Side-chain replacements in a nanobody designed against the PRDM6 SET domain

The target was the SET domain of the human putative histone-lysine N-methyltransferase PRDM6: REVCLCTSTVPGLAYGICAAQRIQQGTWIGPFQGVLLPPEKVQAGAVRNTQHLWEIYDQDGTLQHFIDGGEPSKSSWMRYIRCARHCGEQNLTVVQYRSNIFYRACIDIPRGTELLVWYN

The starting nanobody, numbered sequentially like the target, was: EVQLVESGGGLVQPGRSLTLSCAASGFTVRNDRMGWYRQAPGKQRELVALILSSVTFYADSVKGRFTISRDNAKNSIYLQMNSLRPEDTALYYCAKWYRGRASVGERFVQYWGQGTQVTVSS

Modelled complex:
Amino acid sequence: REVCLCTSTVPGLAYGICAAQRIQQGTWIGPFQGVLLPPEKVQAGAVRNTQHLWEIYDQDGTLQHFIDGGEPSKSSWMRYIRCARHCGEQNLTVVQYRSNIFYRACIDIPRGTELLVWYN
Amino acid sequence: EVQLVESGGGLVQPGRSLTLSCAASGFTVRNDRMGWYRQAPGKQRELVALILSSVTFYADSVKGRFTISRDNAKNSIYLQMNSLRPEDTALYYCAKWYRGRASVGERFVQYWGQGTQVTVSS
């Protein structure tokens, strides 16, 4: 309802996820759903597609585990939100909270604007 | 101010070994994904190895020959390069990625070093 498919602004991609209505700066989207994988499984090569693989850190900044959104049936619509091509193009930033990945609007996002996420 | 300073490059004969060092300042290497890229003349820059906590990844072309490691006391990472070949000749860059997604794309590299040259030649 709050998002819809649209023509992607990312070259080579046909569709992305756009705001169906204005999204206010500071709005949180999430959590990103996926499969919890311990580091040893990732080291052993259990993940074939790392495109949607997230690093989850504990309070001390040590890698705790990964969240793998690579299987569409075990993930959510957030996996289709495109990554910005570079820093500064984004309207969403990644936030880790209580071992979950959220996206947060870093600017007001007008209706019809493609959602693009970047890090930090 | 974040800086990454590589050292240890040089001219070596095929079959020999080199150890590259990357000294970091302005952040602690213990908690960040870091690694090494290389760029041969006229080629695209390519990932060689990376380290994140206890997890490591290597390009197929260097598996079994190169080892990435971290020394938290020296706030540094290293690349041990054994059994060097002429095709390993390149400018080697230390890299630190943005935290979060486990992507190896160089557009996700937050900081680069200036590079250290490795030349493998008879």

All structures and binding outcomes described here were computed rather than measured.

In the first trial, Arg99Gln made the nanobody a poorer predicted binder. Arg99, in CDR3, had rested against target Tyr57, whereas the shorter glutamine only grazed it. New CDR1 hydrogen bonds to the backbone of target Asp60 and Gly61 apparently did not compensate.

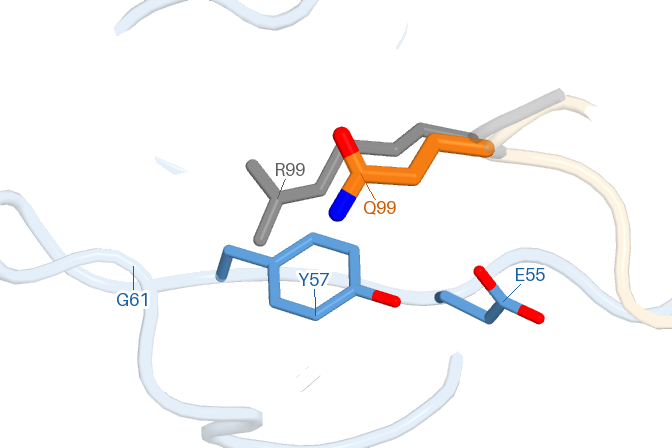
Arg99Gln beside target Glu55, Tyr57 and Gly61, with the old side chain gray, the new one orange and target residues blue. The close-ups each come from a single predicted structure, whose polar contacts are dashed; only those that persist from model to model count as bonds in the text.

Predicted affinity following Ala102Met turned out higher, and this variant became the current lead. Methionine kept this CDR3 position's backbone hydrogen bond with target Leu53 and its packing against Leu53 and Glu55. It also reached target Phe66, probably burying more hydrophobic surface.

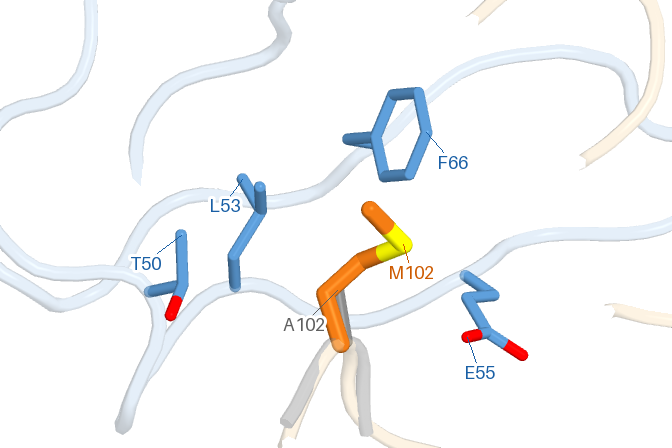
Ala102Met with target Thr50, Leu53, Glu55 and Phe66.

The modelled grip of the Arg30Ser/Met102Leu variant loosened. In CDR1, serine gave up a glancing contact with target Thr62. Leucine still met target Leu53 and Phe66 but left Glu55. Its branched shape may have fitted less well, although contacts were also gained and neither replacement was tested alone.

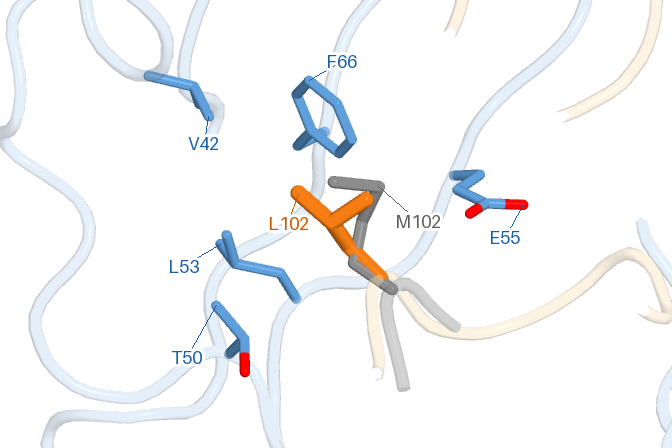
Met102Leu with target Val42, Thr50, Leu53, Glu55 and Phe66.

Arg99Gln/Ser103Leu pushed predicted binding upward, and both replacements were kept. Gln99 hydrogen-bonded to target Tyr57 and, backbone to backbone, to Asn120. Ser103 had made no stable contact, whereas the larger, nonpolar leucine lay against target Gln51 and Tyr119. Since Arg99Gln alone had been unfavorable in the starting design, leucine seemed the likelier contributor.

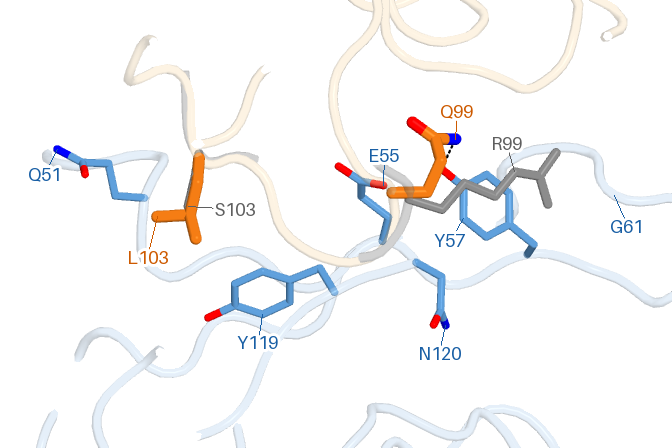
Arg99Gln/Ser103Leu with target Gln51, Tyr57, Tyr119 and Asn120.

Arg30Tyr/Met102Thr made the nanobody bind far worse in the prediction. Arg30 had hydrogen-bonded to target Thr62, and Met102 had covered target Thr50, Leu53 and Phe66. The variant could not be placed reliably, so its contacts offered no explanation, though short, polar threonine would plausibly suit that patch poorly.

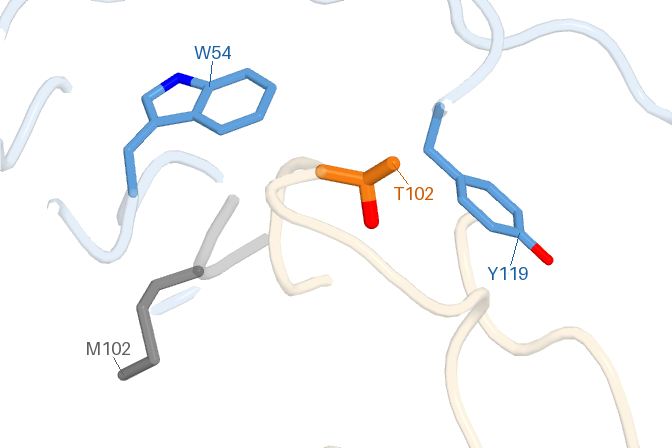
Met102Thr near target Trp54 and Tyr119, with the old binder laid onto the new pose.

Computed affinity following Arg101Asn/Leu103Ser was far lower. Arg101 had lain against target Trp54 and Tyr119, hydrogen-bonding to Tyr119 and the Gln51 backbone, while Leu103 had touched target Gln51 and Tyr119. Two short polar side chains probably could not cover this largely aromatic surface, but the new pose was too uncertain to interpret.

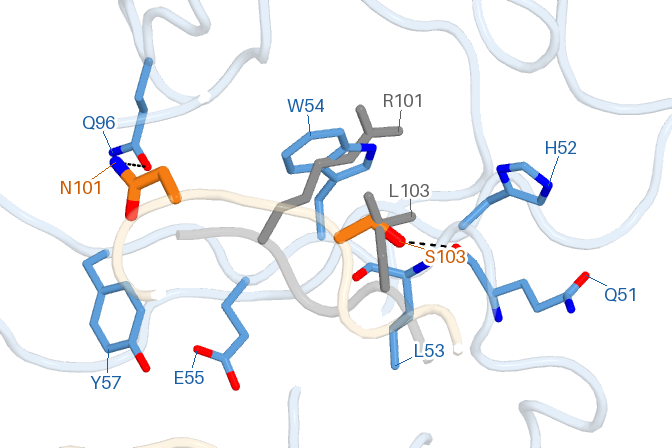
Arg101Asn/Leu103Ser near target Gln51, Trp54 and Glu55, with the old binder laid onto the new pose.

With Asp32Lys/Val104Thr, the predicted grip tightened slightly, giving a new current lead. Neither position, in CDR1 and CDR3 respectively, touched the target consistently before or after, and Arg30 lost its hydrogen bond to target Thr62. The contacts did not explain the gain.

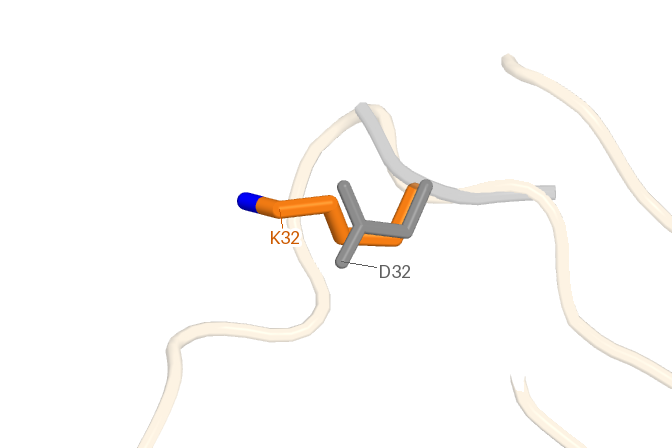
Asp32Lys, with no target residue close enough to be drawn.

Leu103Ser alone pushed predicted binding sharply downward. Serine lost the packing against target Gln51 and Tyr119, and CDR2 contacts with target Pro39 and Val42 also disappeared. This reversal isolated the value of Leu103, which presumably lay in its nonpolar bulk.

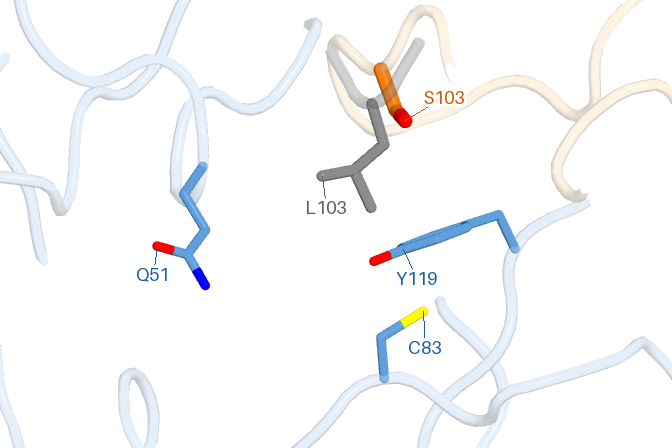
Leu103Ser with target Gln51, Cys83 and Tyr119.

Phe57Leu/Gln110Glu made little difference to how the nanobody was expected to bind, and was not kept. In CDR2, Phe57 had leaned on target Val42, which leucine only brushed, while binder position 110 had no lasting contact in either form. Leu103 left target Gln51, a loss perhaps offset by new backbone hydrogen bonds from Arg101 and Met102 to target Glu55.

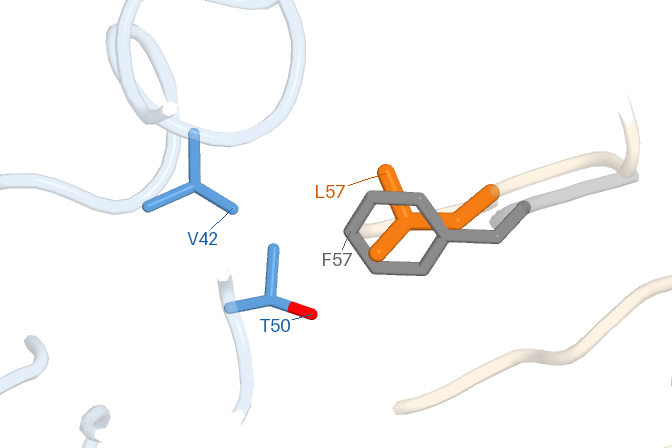
Phe57Leu with target Val42 and Thr50.

Modelled affinity following Trp97His/Arg101Tyr turned out far lower. Position 97, in CDR3, made no stable contact either way. Tyr101 still bonded to the target Gln51 backbone and lay against Trp54 and Tyr119, but lacked arginine's hydrogen bond to Tyr119, and binder Leu52 left target Leu63 and Phe66. Losing a positive charge beside aromatic rings may also have mattered, although neither replacement was isolated.

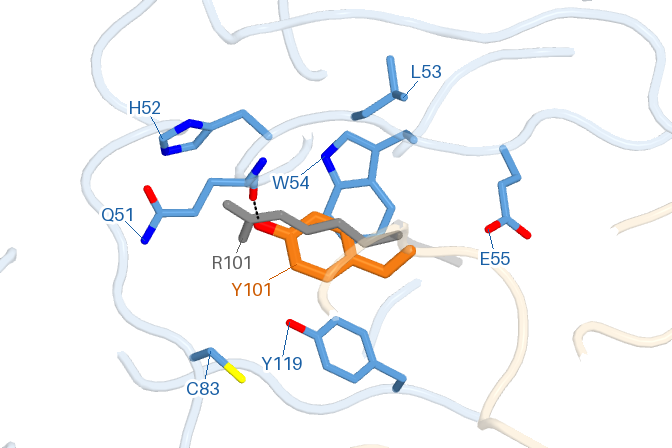
Arg101Tyr with target Gln51, His52, Trp54 and Tyr119.

The predicted grip of the Ser53Gly/Phe57Leu variant tightened slightly, and both CDR2 replacements entered the current lead. Glycine gave up serine's contact with target Leu63, and leucine again only skimmed target Val42 and Thr50. The Arg101 backbone gained a hydrogen bond to target Glu55, but it had also done so with Phe57Leu/Gln110Glu, leaving the benefit unexplained.

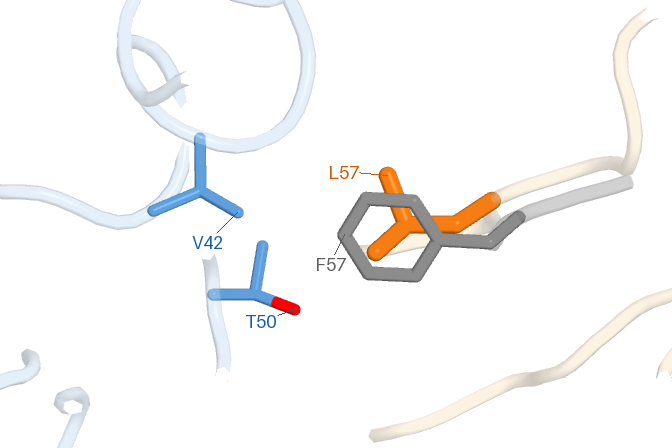
Phe57Leu with target Val42 and Thr50.

Met102His pushed computed binding downward. Histidine stayed against target Leu53 and Phe66 and added a hydrogen bond to Glu55, but no longer covered Thr50, and binder Leu52 left target Phe66. A rigid, polar ring probably fitted this hydrophobic patch less well than flexible methionine.

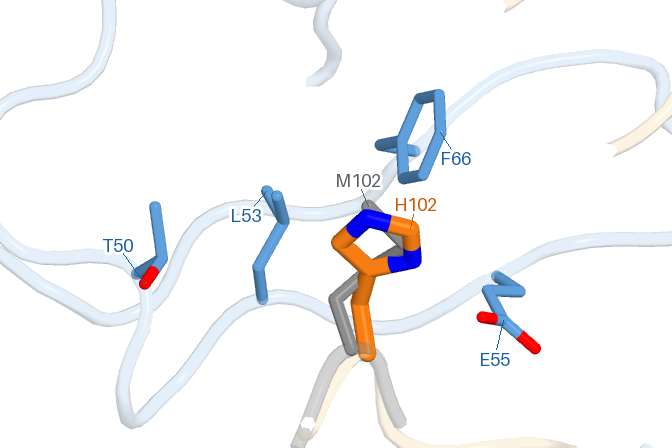
Met102His with target Thr50, Leu53, Glu55 and Phe66.

Met102Gly made the nanobody a far poorer predicted binder. Glycine formed backbone hydrogen bonds with target Thr50 and Leu53, but all of methionine's packing vanished, and binder Leu52 left target Tyr57 and Leu63. Backbone bonding apparently could not substitute for a side chain here.

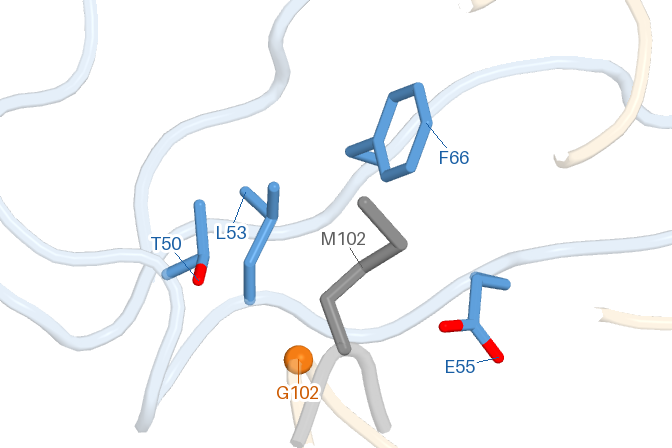
Met102Gly with target Thr50, Leu53, Glu55 and Phe66.

Expected affinity following Met102Ala was far lower. Alanine still touched target Leu53 and Phe66 and met Glu55, but did not reach Thr50, and binder Thr56 lost a hydrogen bond to target Gln43. Merely touching the patch thus seemed insufficient, presumably because a methyl group buried much less of it.

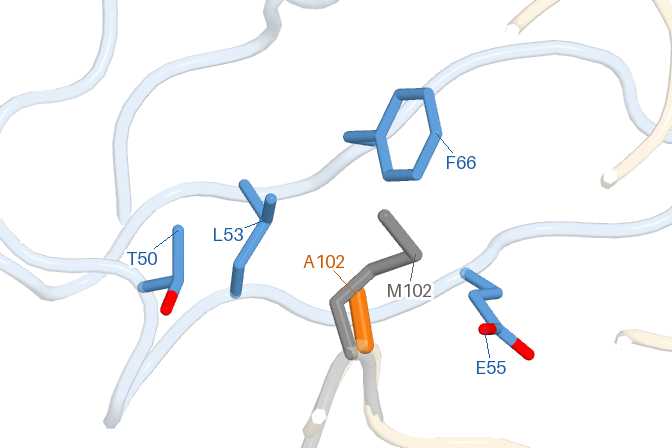
Met102Ala with target Thr50, Leu53, Glu55 and Phe66.

The modelled grip of the Arg107Glu variant neither tightened nor loosened appreciably, and the current lead stood. Arg107, in CDR3, had hydrogen-bonded to the backbone of target Ala84 and Arg85, whereas glutamate only grazed Arg85 and Trp118. Tolerance of this charge reversal suggested that those bonds contributed little.

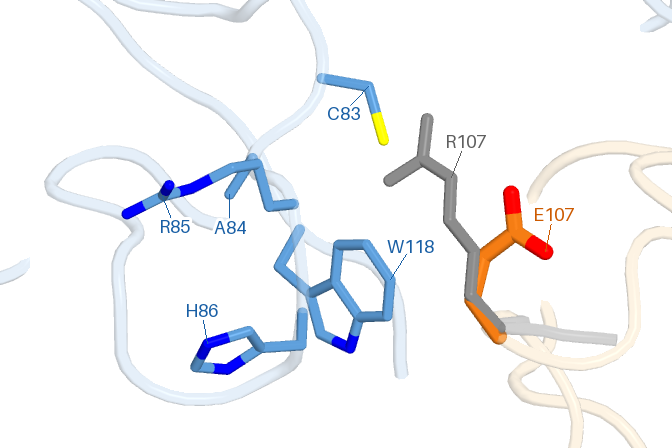
Arg107Glu with target Ala84, Arg85 and Trp118.

The best design overall, predicted to bind far better than the starting nanobody, carried Asp32Lys/Ser53Gly/Phe57Leu/Arg99Gln/Ala102Met/Ser103Leu/Val104Thr: EVQLVESGGGLVQPGRSLTLSCAASGFTVRNKRMGWYRQAPGKQRELVALILGSVTLYADSVKGRFTISRDNAKNSIYLQMNSLRPEDTALYYCAKWYQGRMLTGERFVQYWGQGTQVTVSS

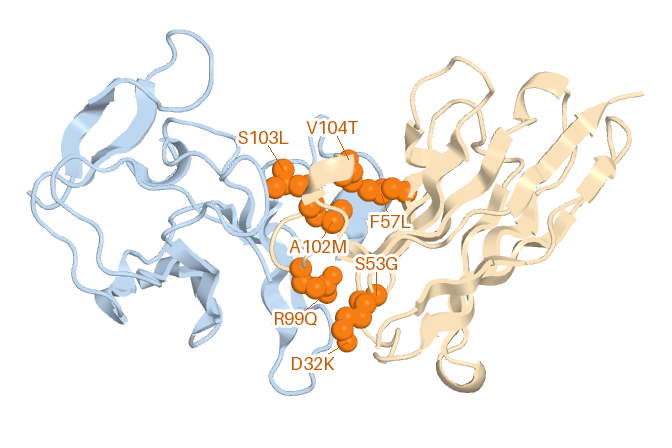
The final complex, with the target pale blue, the binder pale orange and the side chains that differ from the start as orange spheres.

Taken together, the predictions favored a CDR3 held by backbone hydrogen bonds along the target strand from Leu53 to Glu55. They preferred long, flexible, nonpolar methionine at binder position 102 over target Thr50, Leu53 and Phe66, leucine at 103 against target Gln51 and Tyr119, and probably arginine at 101 beside target Trp54 and Tyr119. Binder Arg33, salt-bridged to target Glu55, and the nonpolar or aromatic binder residues Leu52, Val55, Tyr98 and Phe108 also lined the interface but were never varied, while positions 57 and 107 tolerated change. The predictions disfavored glycine, alanine or histidine at 102 and serine at 103 and, on the weaker evidence of paired replacements, leucine or threonine at 102 and asparagine or tyrosine at 101.